# Interface substitutions in an antibody Fv against a bacterial DUF4258 domain-containing protein

Target, a bacterial DUF4258 domain-containing protein: MKLPKNREKISWTKHSKRKMRQYQLSEKRVLRILRHPDRTEEGIAPGTTASMEITGTKKHPTEAWVMYLLLKKPKGIKIISAWRYPGRTPAGERPIIPEDTLEELEKLMKLDII

Starting Fv, numbered sequentially along each chain: VH: QVQLQESGPGLVKPSETLSLTCTVSGFSSPIDLFHWVRQAPGKGLEWLGVIAISGKTLYNTPFTSRLTISVDTSKNQFSLKLSSVTAADTAVYYCAREVQVSNLHWGQGTLVTVSS VL: EIVLTQSPDFQSVTPKEKVTITCRASQSVGLFLHWYQQKPDQSPKLLIKHASFLQSGIPSRFSGSGSGTDFTLTINSLEAEDAATYYCQQSYSKLLTFGQGTKLEIK

Predicted starting complex, target first:
């Protein structure tokens, strides 16, 4: 997808930065996955999208995933999480999402009550 | 370890207001949410609503006109008021604390009977 | 409102048998589906969070699967202490809902 030119319109949650360190995923890598995904999944939680890049080797392929929200006012992108999967997710199957990312998604869905 | 205890009258007359209080052993996090859930005898669980420590609430749709949930942080208490009760409101009422998202810690429940 | 429909409503089961309970949502709830156990005269107890994540202290004979609209709770080898009513609950909506319950009894 086309990324906003103004980096102020791209925000990174604390959780996303922690997962990026855990899985050794740079900001540059994450943004490349958003620009040129090999696969995109919508609706994992309300308004969320996950994009993937095939990584590893042809003999031992792996996946790198980025989960994000598209913001409307102001227009922008919120990076919620990123992770690696040590294999391939079959076509038509949803990605395996880390449990701590599911907990973060649930927290985000309740922010307007808190 | 958080303990919750429901308290209030066990018998309420039709058309009156059901009033319950949940006492919590301490408010430990500003992100905690507190729920009321009820269960009519022999029936399933019915979610009534939720309150945050800020006092912000959300009610289940059928109860929006009759239900008030409130919080008193000075007493570590959350309260439920359900107006204009009928026999259909006879149930065990539970309070519950959501300490991590989707992880409810429940009180022991209190039976409220609506009867003349 | 998201309606959760469980199947079966009631099951009488011999110990050591495999038990399967289903929960169907009226619209997708993603992975935000949770399972509770309620024994007679007790408060509900969380078994499984986010479709498949077994909670601490829950025996490994319990497992969960599914996503979207169709979810399954499995008890691989039923024990007598598992006689209870089981509820699914969704948190995809801010308006939480429970399934109608599935009562398990021991033959």

The structures and binding effects described here, however plausible, were computed rather than measured.

## The VL loops and their VH neighbors

In trial 1, VH L33I with VL H50A was predicted to diminish binding greatly, so the starting design remained the current lead. VL H50 had rested against target L102 and E103 and hydrogen-bonded to E106, whereas alanine only grazed L102. Neighboring polar contacts with target E103 and E106 also disappeared, and these losses probably outweighed the closer fit of VH I33 against target K110.

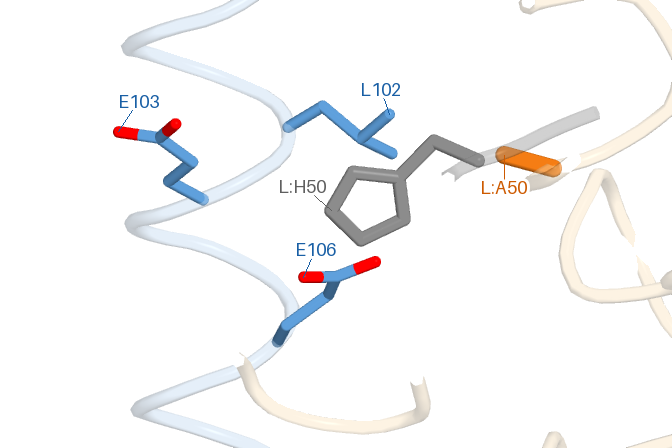
VL H50A near target L102, E103 and E106, with the old side chain gray, the new one orange and target residues blue. Only one of the repeated predictions is pictured each time, with dashes for its possible hydrogen bonds; some don't hold up in repeat predictions, and the text doesn't count them.

Trial 2, VL F32M with VL H34R, ranked about level with the current lead and was not kept. Arginine formed a salt bridge with target E106 but approached the similarly charged K110. Methionine lost the ring's contact with target A45, and VH S102 stopped bonding to E106. The gains and losses may have canceled.

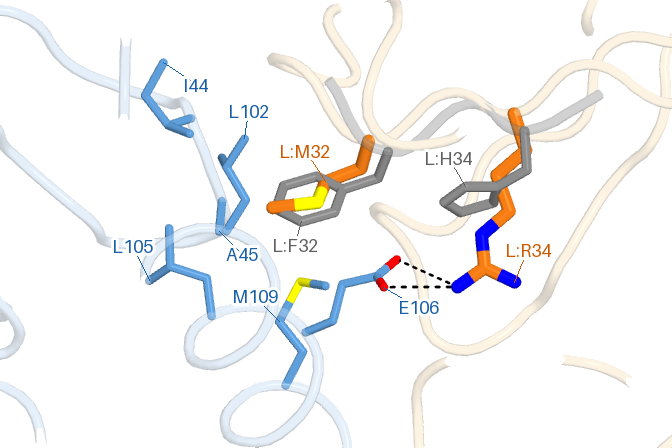
VL F32M and H34R with target A45, L105, E106 and M109.

Trial 3 combined VL L31Y and VL L96D, giving a better predicted binder that became the current lead. VL L31 had touched only target L102. Tyrosine also reached I44, R94 and I97 and hydrogen-bonded to the P95 backbone, a setting suited to a large ring with a polar tip. VL 96 made no lasting contact before or after, so tyrosine was the likelier contributor, though it was not tested alone.

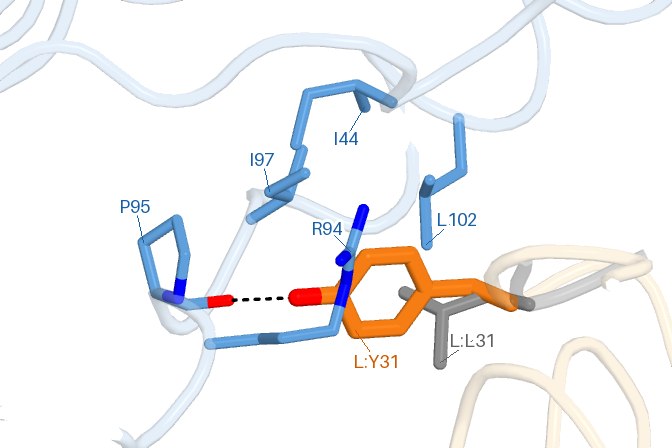
VL L31Y among target I44, R94, P95, I97 and L102.

VH I31D with VH K56R, in trial 4, was computed to be roughly neutral and was set aside. Aspartate kept contact with target I114 but lost K107, while arginine added hydrogen bonds to the backbone of target I113 and I114. Such bonds may be worth little at a chain end, which is often mobile.

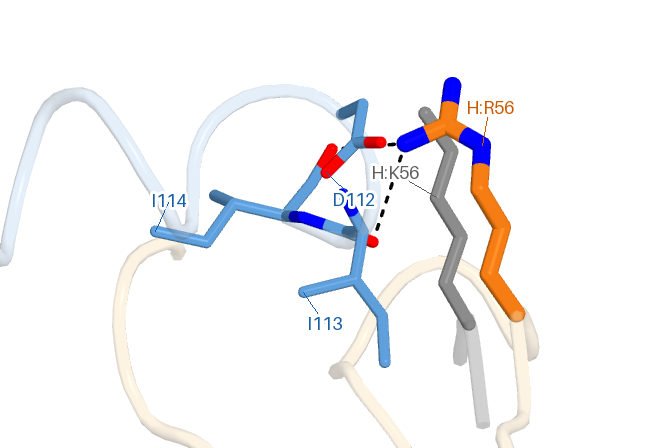
VH K56R beside target D112, I113 and I114.

In trial 5, VL S91Y with VL K94R ranked far below the current lead. Tyrosine replaced serine's hydrogen bond to target E106 with simple packing, possibly crowding the carboxylate. Arginine preserved lysine's charge but not its salt bridge to target D112.

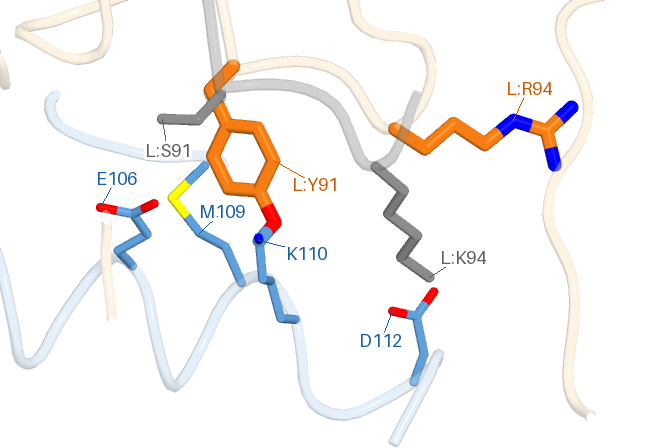
VL S91Y and K94R with target E106, M109, K110 and D112.

Trial 6, VL Y31L with VL F32Y, gave a poorer predicted binder. Leucine retained target I97 and L102 but surrendered I44, R94 and the P95 bond. VL Y32 bonded to the target L102 backbone but lost phenylalanine's packing against L102 and L105. The smaller nonpolar footprint may explain the decline.

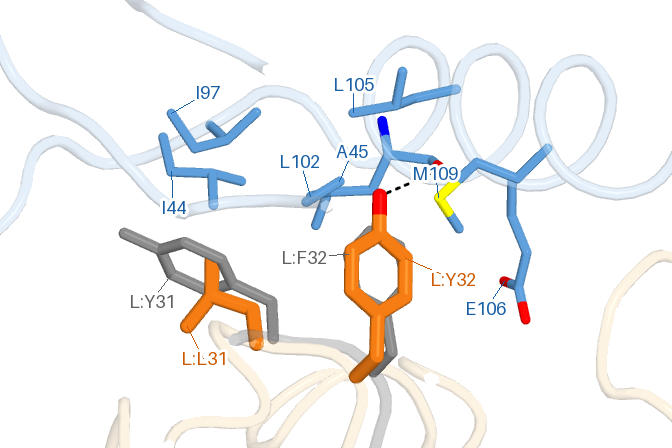
VL Y31L and F32Y near target I44, I97, L102 and L105.

## The target's G43–P46 loop and acidic helix face

Trial 7 introduced VL G30M and VL S91A, which were predicted to boost binding and were carried forward. Methionine supplied a flexible side chain against target I44 and R94, where glycine had hardly made contact, although VL Y31 lost I44. Alanine lay against target E106 without serine's hydrogen bond, but VL H34 now provided one. VL Y92 also bonded to the target G43 backbone. Either substitution, or both, could have helped.

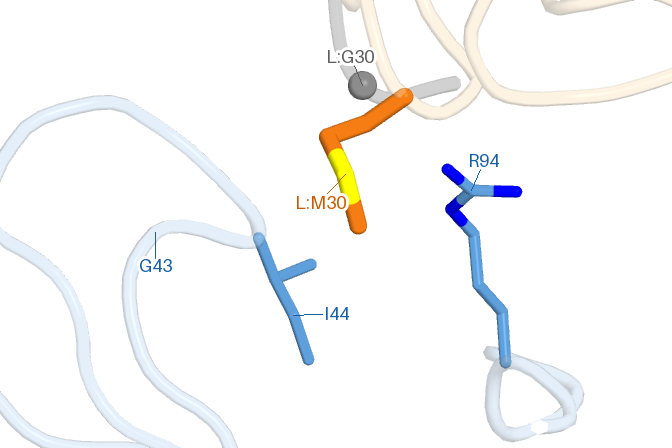
VL G30M beside target G43, I44 and R94.

In trial 8, VH L33I with VL K49H ranked higher and became the current lead. Isoleucine kept target K110 and exchanged I113 for the helical K107 and L111. At framework position VL 49, histidine traded a salt bridge with target E103 for packing against E99 and E103 and a hydrogen bond to E99. VL H50 gained a bond to the target L102 backbone. Closer engagement of the helix plausibly offset lost contacts with the target's tail and a lost VH S102 bond to E106. The result also pointed to VL H50A as the likelier liability in trial 1.

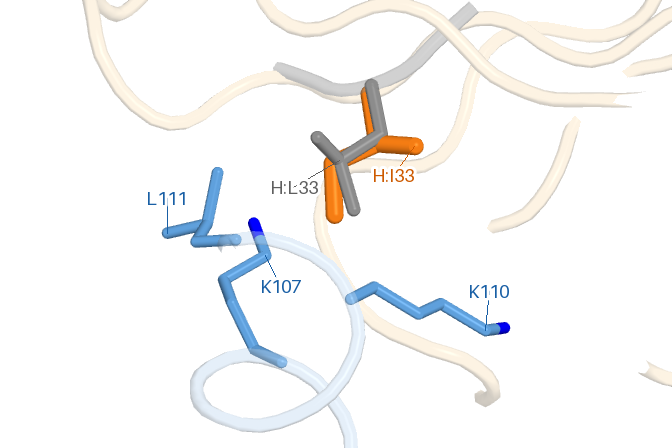
VH L33I with target K107, K110 and L111, the old binder overlaid on the new pose.

Trial 9, VH S102Q with VL H50A, was computed to be strongly unfavorable. Glutamine lost serine's hydrogen bonds to target E103, and alanine, though still against target L102, lost the bonds to its backbone and to E106. Both trials removing VL H50 thus fared badly, suggesting an anchoring role, although each included another substitution.

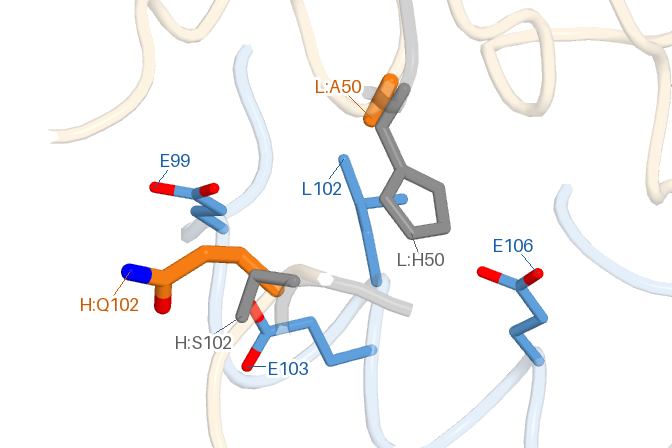
VL H50A and VH S102Q with target E99, L102, E103 and E106.

## The aromatic side chains of VL

VH E98D with VL F32R, in trial 10, made a far poorer predicted binder. The complex could not be modelled reliably, so its contacts offered no explanation. Previously, VH E98 had formed a salt bridge with target K110, and VL F32 had covered target A45, L102, L105, E106 and M109. Shortening the acid or placing a charge on that mostly hydrophobic patch could each have been disruptive.

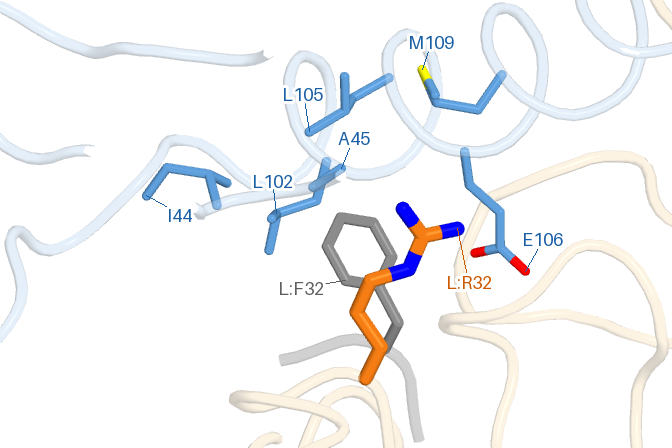
VL F32R with target A45, L102, L105, E106 and M109.

In trial 11, VH H35V with VL Y92N was predicted to diminish binding. Tyrosine had lain across target A45 and P46 and bonded to the G43 backbone, whereas the smaller asparagine merely brushed M109. VL M30 also lost target R94. VH 35 had little target contact to lose, making the missing ring the more likely cause.

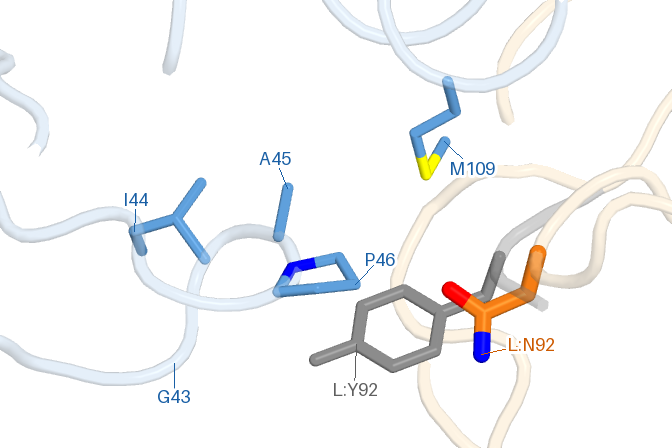
VL Y92N near target G43, A45, P46 and M109.

Trial 12, VL Y31L with VL F53Y, ranked lower than the current lead. VL Y53 kept target E99 and added L102 and a bond to the I97 backbone. However, VL L31 gave up target R94, P95 and I97, and VL Y92 lost its bond to target G43. As in trial 6, a tyrosine added nearby apparently could not replace VL Y31.

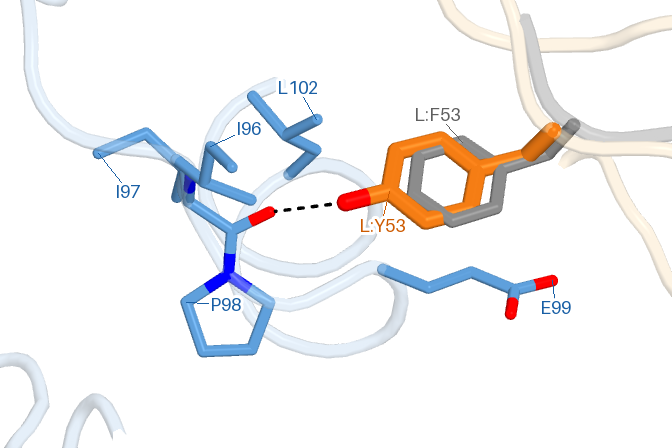
VL F53Y beside target I97, P98, E99 and L102.

## The surroundings of target E103 and E106

Trial 13 paired VL H49K with VL A91N and was computed to be unfavorable. Lysine recovered the salt bridge to target E103 but abandoned E99. Asparagine bonded to target E106 while VL H34 ceased to, and VH contacts shifted from target K107 and L111 toward the tail. The new polar contacts seemed to displace more useful ones.

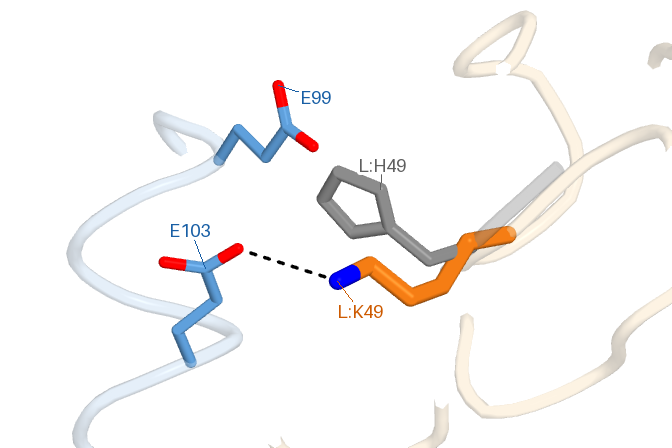
VL H49K with target E99 and E103.

In trial 14, VL F53S with VL A91V was predicted to diminish binding sharply. Serine scarcely reached target E99, which the ring had covered, while valine touched target E106 as alanine had. VL H49 lost target E103, and VL H50 lost its bond to the L102 backbone. The branched valine or the missing ring may have unsettled these histidines.

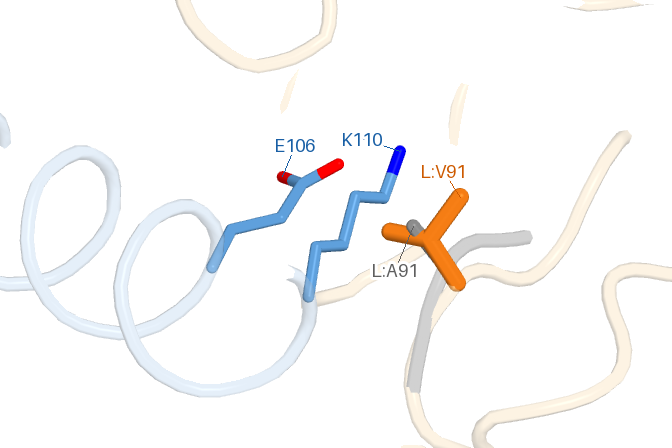
VL A91V beside target E106 and K110.

Trial 15, VH Q100Y with VL A91Y, ranked far lower. VH Y100 lost glutamine's hydrogen bond and packing with target E103. VL Y91 still met target E106, but contacts elsewhere with target L102, K107 and L111 fell away, consistent with added bulk displacing the helix.

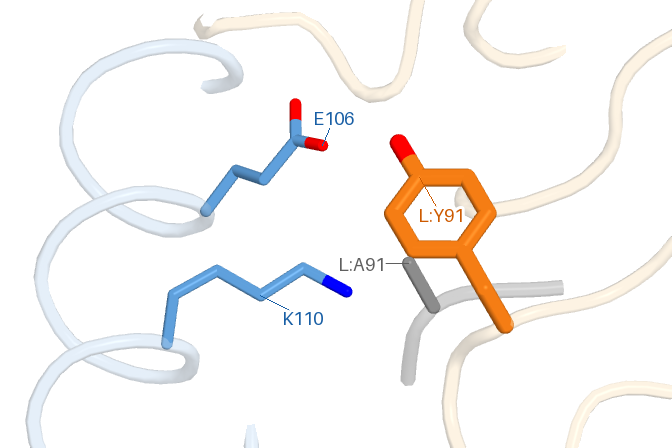
VL A91Y beside target E106 and K110.

## The interface as a whole

The best design came from trial 8 and was a far better predicted binder than the start. It carried VH L33I together with VL G30M, L31Y, K49H, S91A and L96D.

Its sequence was: VH: QVQLQESGPGLVKPSETLSLTCTVSGFSSPIDIFHWVRQAPGKGLEWLGVIAISGKTLYNTPFTSRLTISVDTSKNQFSLKLSSVTAADTAVYYCAREVQVSNLHWGQGTLVTVSS VL: EIVLTQSPDFQSVTPKEKVTITCRASQSVMYFLHWYQQKPDQSPKLLIHHASFLQSGIPSRFSGSGSGTDFTLTINSLEAEDAATYYCQQAYSKLDTFGQGTKLEIK

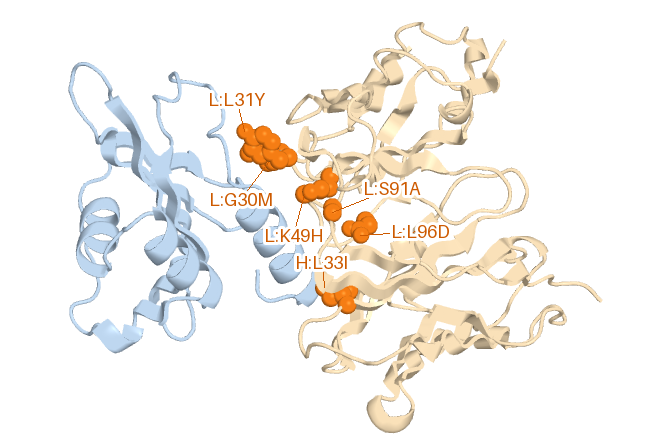
The final complex, with the target pale blue, the binder pale orange and side chains that differ from the start as orange spheres.

The predictions favored a binder that gripped the target's E99–L111 helix and the adjacent loops. Large side chains covered the exposed patches: VL M30 and Y31 around target I44 and R94–I97, VL F32 on the hydrophobic helix face, and VL Y92 over target A45 and P46. Target E99, E103 and E106 were met by hydrogen-bonding partners, namely VL H34, H49 and H50 and VH Q100 and S102. Farther along, VH I33 supplied nonpolar packing, while VH E98 and VL K94 complemented the charges of target K110 and D112.

Because substitutions came in pairs, preferences at single positions remained inferences. Within that limit, the predictions favored keeping VL 91 small, since every variant with asparagine, valine or tyrosine there ranked lower. They showed no clear reward for extra bonds to the target's tail, and they disfavored designs that removed VL H50, placed a charge at VL 32, or gave up the rings at VL 31, 53 or 92.